# Designing a minibinder for an archaeal heme NO-binding protein

The target is a heme NO-binding domain-containing protein from an archaeon.

Target sequence: MKTKGIAFLQYKAQLTHVFGEERWNDFFEMLKTSNPYFTQAILATTQVPVDEFISFIDAMVKEYYNGDEKIIWRFGRQVAKYSLSEKGPFYAFIRSKREPEAFISKILHRIWSMYYDEGRAKNELEGNIMHAYILDLPKYYRYIEYSVMGFIQQAIELIGVLVKETVKVKSSAREIHYKFVLEL

Starting binder: GEMSEEDQEIFQLLFTLFFYLTNSPDPEAPELMKELRELLAKFMAADDDDDDIDDDEVDDVIDRAKRVVQ

Computed backbone of the complex, before any changes:
Amino acid sequence: MKTKGIAFLQYKAQLTHVFGEERWNDFFEMLKTSNPYFTQAILATTQVPVDEFISFIDAMVKEYYNGDEKIIWRFGRQVAKYSLSEKGPFYAFIRSKREPEAFISKILHRIWSMYYDEGRAKNELEGNIMHAYILDLPKYYRYIEYSVMGFIQQAIELIGVLVKETVKVKSSAREIHYKFVLEL
Amino acid sequence: GEMSEEDQEIFQLLFTLFFYLTNSPDPEAPELMKELRELLAKFMAADDDDDDIDDDEVDDVIDRAKRVVQ
Repeated sequence: MKTKGIAFLQYKAQLTHVFGEERWNDFFEMLKTSNPYFTQAILATTQVPVDEFISFIDAMVKEYYNGDEKIIWRFGRQVAKYSLSEKGPFYAFIRSKREPEAFISKILHRIWSMYYDEGRAKNELEGNIMHAYILDLPKYYRYIEYSVMGFIQQAIELIGVLVKETVKVKSSAREIHYKFVLEL
Repeated sequence: GEMSEEDQEIFQLLFTLFFYLTNSPDPEAPELMKELRELLAKFMAADDDDDDIDDDEVDDVIDRAKRVVQ
């Protein structure tokens, strides 16, 4: 399973913005020492093995956030803020003022394949409950769960819908399932 | 509704070209990025609309973006 190098570069950009470039350089030298994969150039289009990306995220959470994995949800939210911003590739969906139901159930899940080459995303709207699924992963990755669900929560908010509550239903390689209680 | 395999490949190419152009100093890059955003939105909405995406428009934008990227 692979992800795109843009995911790594977005995390780098956020860390550099919040903590400064010098701290990033020190961290990245430590990362390269412990994991030679990162001695190569990583471009936005690089096919990064997910296990290598997870090793980077684990090191980042340890070094910058004292092991607090809840930060991964916030990074997922920041990726959504960029991707749907006027600078991002998906801005046209926000600007076009599409119906929330169509965005939630028919459009948002298509972003999954831009970042990951295996598994699939699925979203369903049932009244005021949005069901968000990640399906058929080769193994369970909690960092993918947190970042993708953070992305989804933020994307819903960016189309003008309030997320009142987030409920985790299931976490497994075959199925990750969340309910987002919406104010429609 | 999932995209066809061909449409998925085109969608990924448009996404890739978008990020390559983000760092381009070429004066055509801002307009190409705007065109790429519109095409990406059309591909993301394809299942909701029986109107096909204009293949000639897609090919033209891709060709122009590739020349700028080279």

Every structure and binding outcome described here is computed rather than measured.

## Round 1

Q: What does E2Y+F18L+L40W+A41V do to the starting binder?

A: Predicted binding is much weaker, and the variant cannot be placed reliably. Originally, binder Phe18 and Leu40 rest on target Pro89, binder Ala41 meets target Phe93, and binder Glu2 has no steady partner. Larger residues at 40 and 41 may crowd the interface, though no mutation is tested alone.

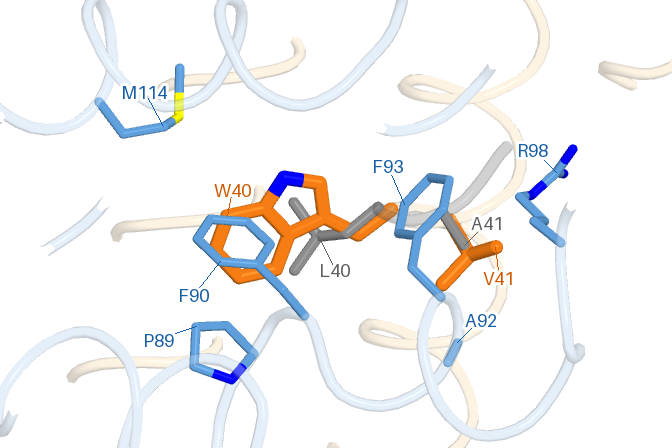
L40W+A41V overlaid on the earlier pose near target Pro89 and Phe93, with old side chains gray, new ones orange and target residues blue. In every panel, a dashed line is a polar contact in that particular model; the description keeps to bonds found in a majority of the models.

## Round 2

Q: How does F11D, in the binder's first helix, fare?

A: It is computed to be unfavorable. Binder Phe11 lies against target Met114, and although the new pose is uncertain, a charged aspartate probably suits that greasy neighbor poorly.

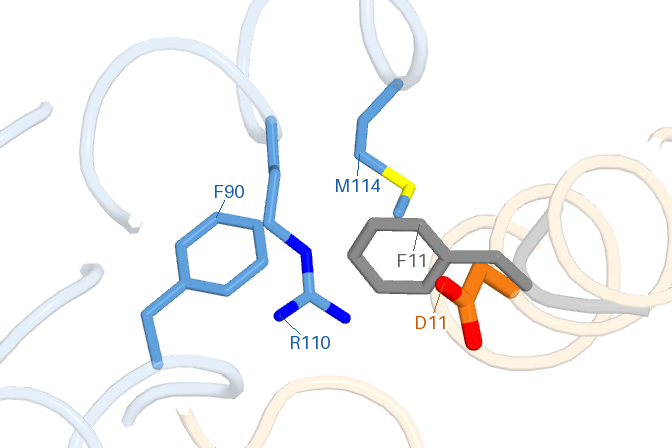
F11D beside target Phe90, Arg110 and Met114.

## Round 3

Q: What follows from A41D+D47A?

A: Predicted binding weakens, with no dependable pose. The pair puts a charge where binder Ala41 meets target Phe93 and removes binder Asp47's salt bridge to target Arg110. Either could be responsible.

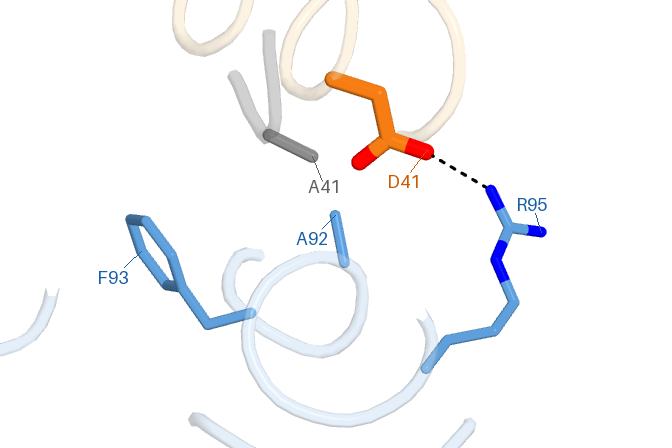
A41D near target Ala92, Phe93 and Arg95.

## Round 4

Q: What is the effect of F11T+F18V+M44G+D47W?

A: The set is computed to be strongly unfavorable, and its placement is unclear. Binder Met44 normally nestles among target Phe90, Phe93, Ile107 and Ile111. Glycine would leave that hydrophobic patch unfilled, while the other mutations remove two contacting rings and a salt bridge.

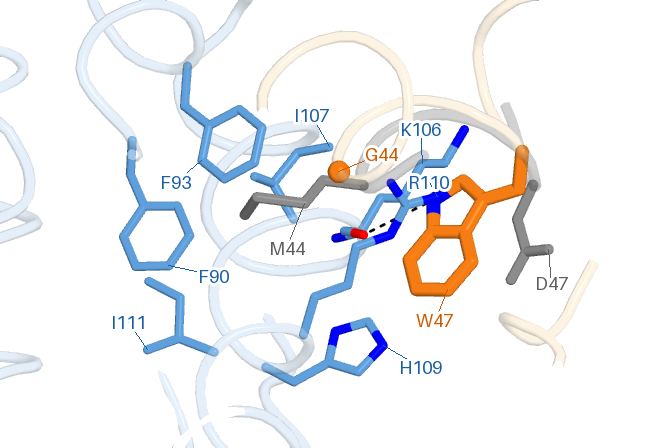
M44G+D47W with target Phe90, Phe93, Ile107 and Arg110.

## Round 5

Q: How does E2W+F11Y compare with the start?

A: Binding is predicted to be weaker, and the pose is unresolved. Tyrosine adds a hydroxyl where binder Phe11 meets target Met114, which may be costly to bury. The tryptophan could also matter, although binder Glu2 has no lasting contact.

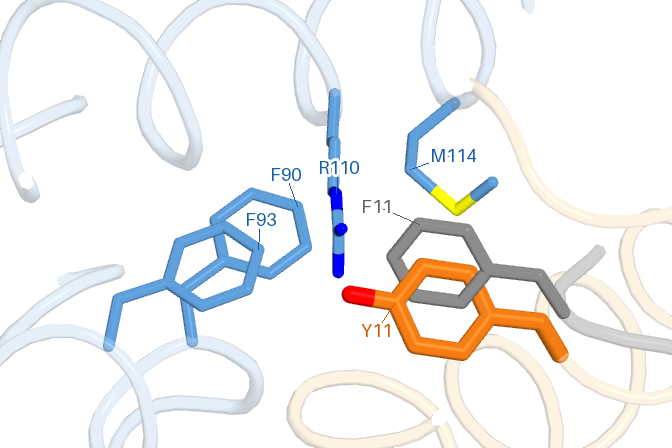
F11Y near target Phe90, Phe93 and Met114.

## Round 6

Q: What happens with T16F+A45F?

A: Predicted binding is about the same, so the start remains the current lead. Binder Phe16 keeps threonine's contact with target Thr45 and adds target Lys4, Ile6 and Ala44, while binder Phe45 settles against target Arg98 and Ile107. Losses may offset this: binder Phe15 leaves target Tyr115, and binder Phe19 leaves target Pro89.

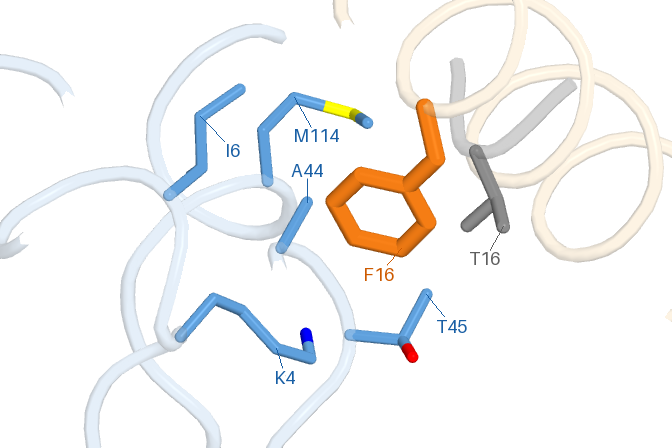
T16F among target Lys4, Ile6, Ala44 and Thr45.

## Round 7

Q: Where does Q12L+F18L+T22I+D47S take the design?

A: To weaker predicted binding, without a trustworthy pose. Binder Gln12's hydrogen bond to the backbone of target Ser113, binder Phe18's ring on target Pro89 and binder Asp47's salt bridge are all plausible losses. Binder Thr22 only grazes target Tyr82 beforehand.

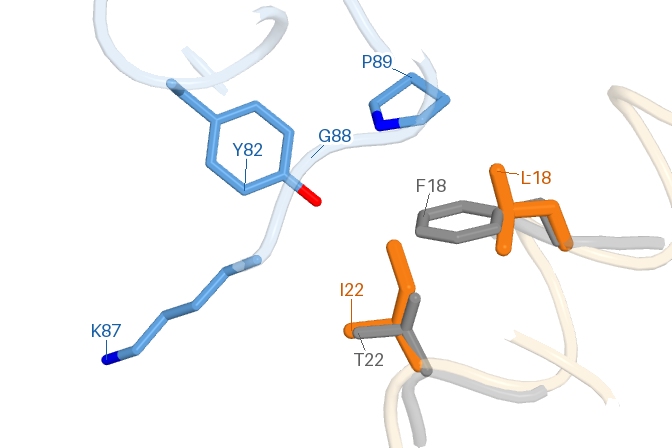
F18L+T22I overlaid on the earlier pose near target Tyr82, Gly88 and Pro89.

## Round 8

Q: And E2A+Q12L+M44Q+A45G?

A: This combination is computed to be unfavorable, and its contacts are uncertain. Glutamine is probably too polar for the patch that binder Met44 fills, and glycine may loosen the second helix. Q12L again removes a hydrogen-bonding side chain.

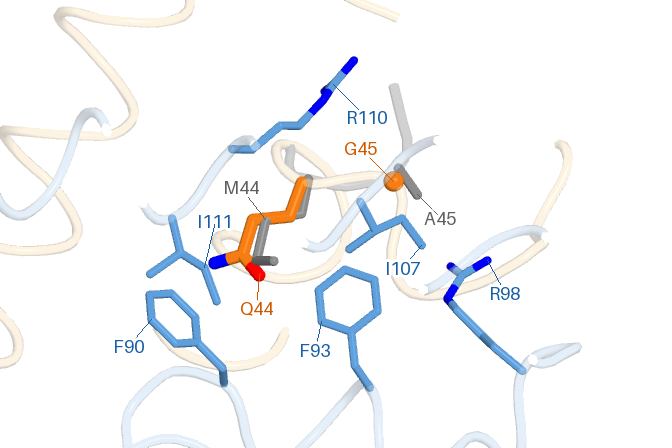
M44Q+A45G overlaid on the earlier pose near target Phe93, Ile107 and Ile111.

## Round 9

Q: What does R37Q, in the binder's second helix, do?

A: Predicted binding is much stronger, making this the current lead. Like the arginine, binder Gln37 hydrogen-bonds to the backbone of target Glu86 and Gly88, but it leans on target Tyr91 instead of Pro89. A neutral side chain may hold this loop without repulsion from target Lys87 and Arg95.

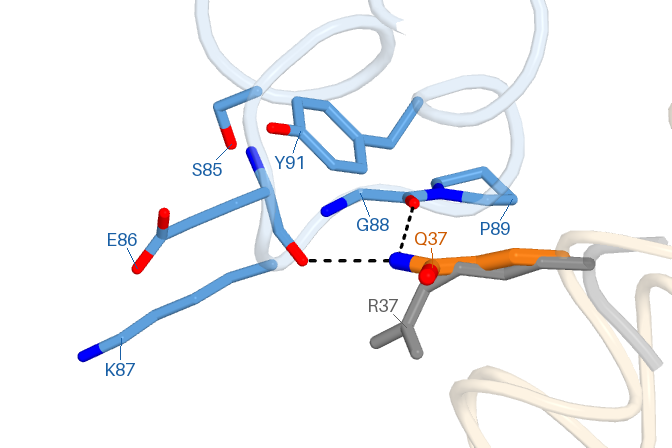
R37Q beside target Glu86, Gly88, Pro89 and Tyr91.

## Round 10

Q: How does the current lead respond to M3L+A45E?

A: The pair is computed to be favorable and is carried forward. Where alanine hardly reaches, binder Glu45 lies along target Phe93 and Ile107 and forms a salt bridge with target Arg98. Binder Leu3 also engages target Arg110 more than methionine does, so both mutations may contribute.

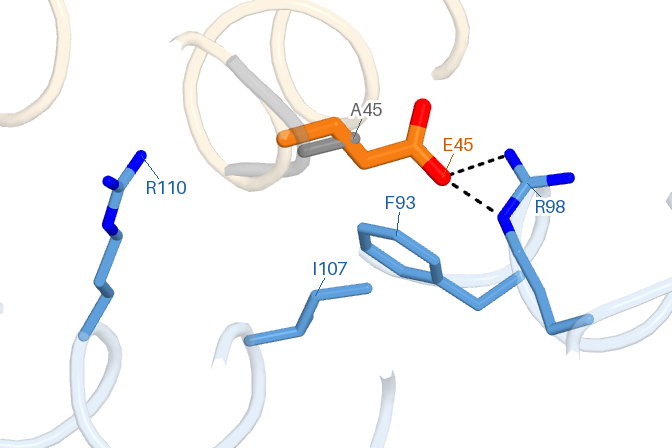
A45E with target Phe93, Arg98 and Ile107.

## Round 11

Q: What comes of L40M?

A: Predicted binding is weaker, so leucine stays. Binder Met40 still touches target Pro89, but binder Glu45 loses its packing against target Phe93 and Ile107. The longer, more flexible side chain may shift how the helix sits.

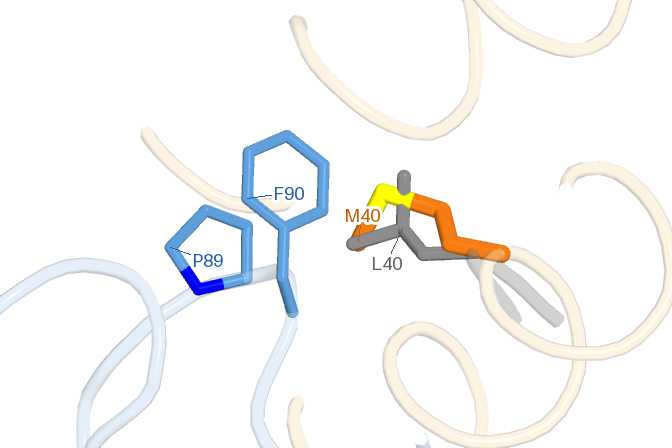
L40M next to target Pro89 and Phe90.

## Round 12

Q: How does Q12K+F18H fare?

A: It gives stronger predicted binding and becomes the current lead. Binder His18 keeps a ring against target Gly88 and Pro89 and adds a hydrogen bond to the backbone of target Lys87. Binder Lys12 stays on target Met114 but lacks glutamine's bond to target Ser113. Elsewhere, binder Thr22 bonds to target Tyr82, and binder Thr16 slips from target Thr45. The new hydrogen bonds may outweigh the losses.

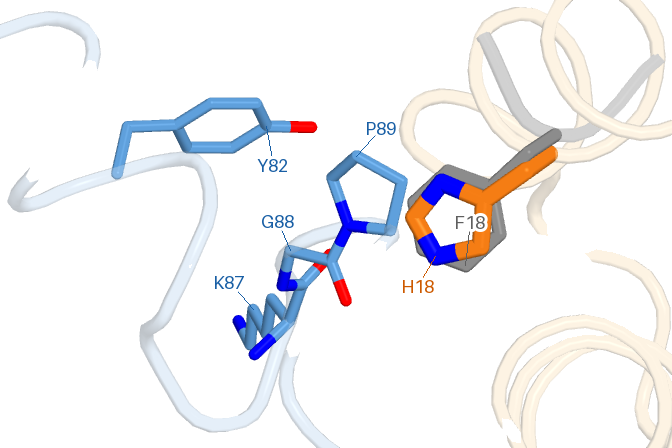
F18H with target Tyr82, Lys87, Gly88 and Pro89.

## Round 13

Q: What about F15H+Q37H+A41S+A46G?

A: Predicted binding is far weaker, and no reliable pose emerges. In the current lead, binder Phe15 sits among target Ile6, Pro89, Phe90, Met114 and Tyr115, a site probably too hydrophobic for histidine. Replacing binder Gln37 also endangers its hydrogen bonds, so the cause may be shared.

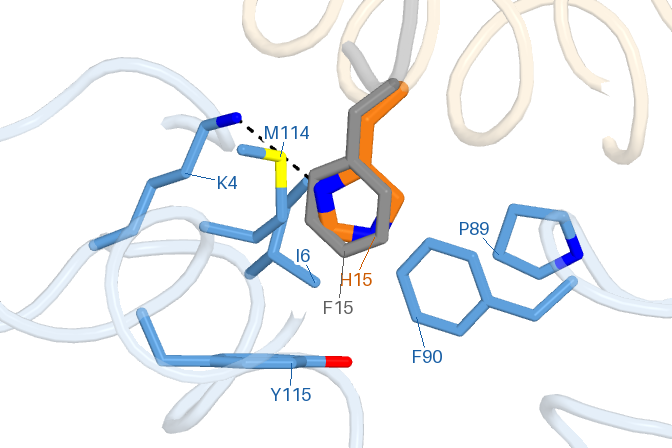
F15H amid target Ile6, Pro89, Phe90, Met114 and Tyr115.

## Round 14

Q: What does T16V+F19Y do?

A: Predicted binding is essentially unchanged, and the pair is not kept. Binder Val16 makes fuller contact with target Lys4 and Thr45 than threonine does, to no evident benefit. Binder Tyr19 covers target Ile6, Leu9 and Ala44 just as phenylalanine does.

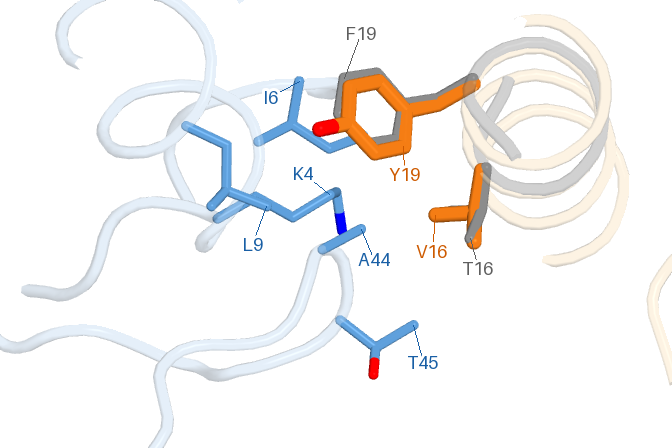
T16V+F19Y near target Lys4, Ile6, Leu9 and Thr45.

## Round 15

Q: What is the result of L3F+E38K?

A: The pair is computed to be highly unfavorable. Binder Phe3 retains leucine's contact with target Arg110, whereas binder Lys38 loses glutamate's salt bridge to target Arg95 and finds no other partner. Charge reversal is the likelier cause, though it is not tested alone.

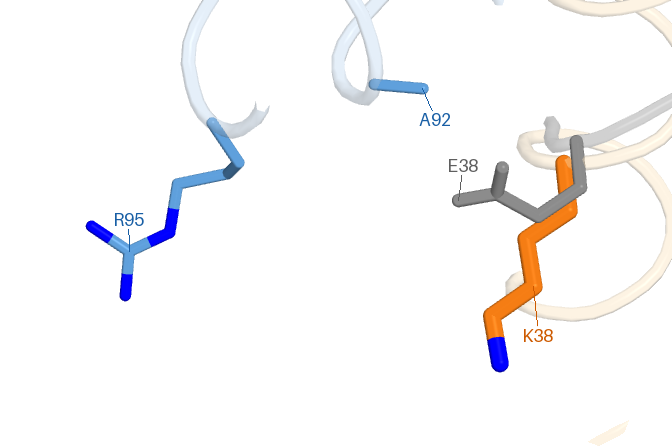
E38K near target Ala92 and Arg95.

## Round 16

Q: How does T22V compare with the current lead?

A: Predicted binding holds level, and threonine stays. Binder Val22 cannot hydrogen-bond to target Tyr82, but binder Tyr20 gains a bond to the backbone of target Ala44, perhaps compensating.

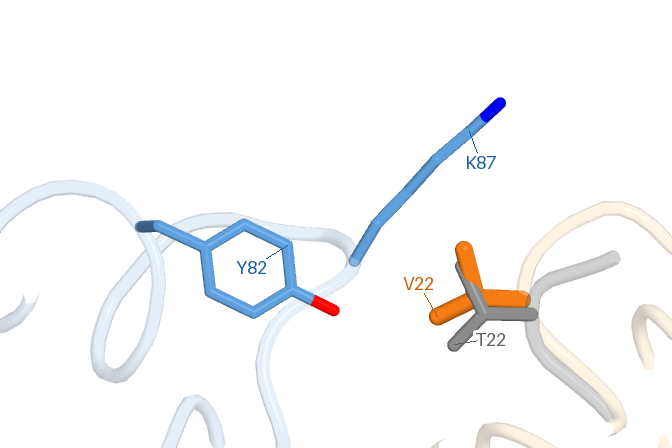
T22V beside target Tyr82 and Lys87.

## Round 17

Q: What happens with F19Y+K34R+L40I+D63A?

A: Binding is predicted to be stronger, and all four mutations are kept. Binder Ile40 adds target Phe90 to leucine's contact with target Pro89. Binder Tyr19 keeps the same partners, binder Arg34 only brushes target Arg95, as lysine does, and binder position 63 still has no steady contact. Isoleucine's branching may fit better, but its effect is not isolated.

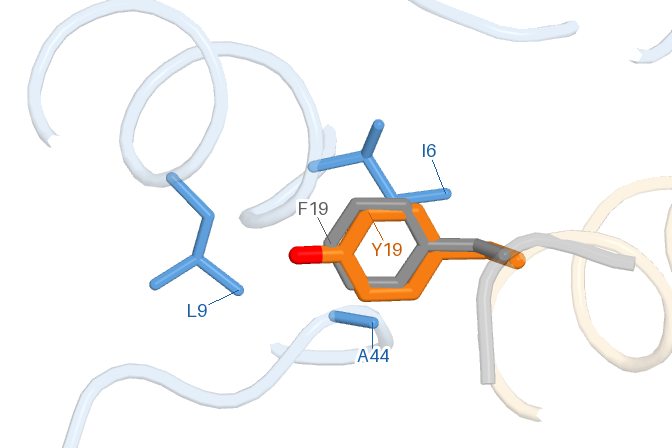
F19Y against target Ile6, Leu9 and Ala44.

## The resulting design

The best design carries M3L+Q12K+F18H+F19Y+K34R+R37Q+L40I+A45E+D63A. Its predicted binding is much stronger than the start's, and its interface is modelled with confidence.

Final binder: GELSEEDQEIFKLLFTLHYYLTNSPDPEAPELMRELQELIAKFMEADDDDDDIDDDEVDDVIARAKRVVQ

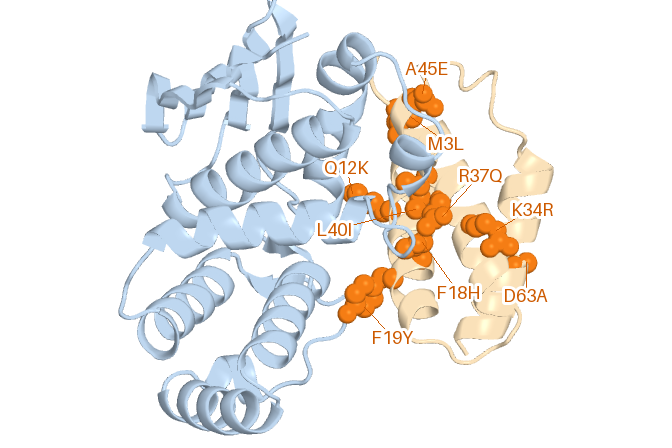
The final complex, with the target pale blue, the binder pale orange and mutated side chains as orange spheres.

## What this target wants

The predictions favor a hydrophobic center: binder Phe11 on target Met114, binder Phe15 among target Ile6, Phe90 and Tyr115, and binder Met44 against target Phe93, Ile107 and Ile111. Beside these, the best design has a branched residue at binder position 40, a small one at 41 and an aromatic ring at 19.

Around that center, they favor hydrogen bonds to the backbone of the target's Glu86–Gly88 loop, most clearly from binder Gln37 and probably from His18. Acidic side chains appear to suit the basic rim, with binder Glu38 facing target Arg95 and binder Glu45 facing target Arg98.

On the binder, the predictions argue directly against aspartate at 11, arginine at 37 and methionine at 40. Combined mutations also caution against lysine at 38, polar residues at 15, 41 or 44, and removing the side chain at 44.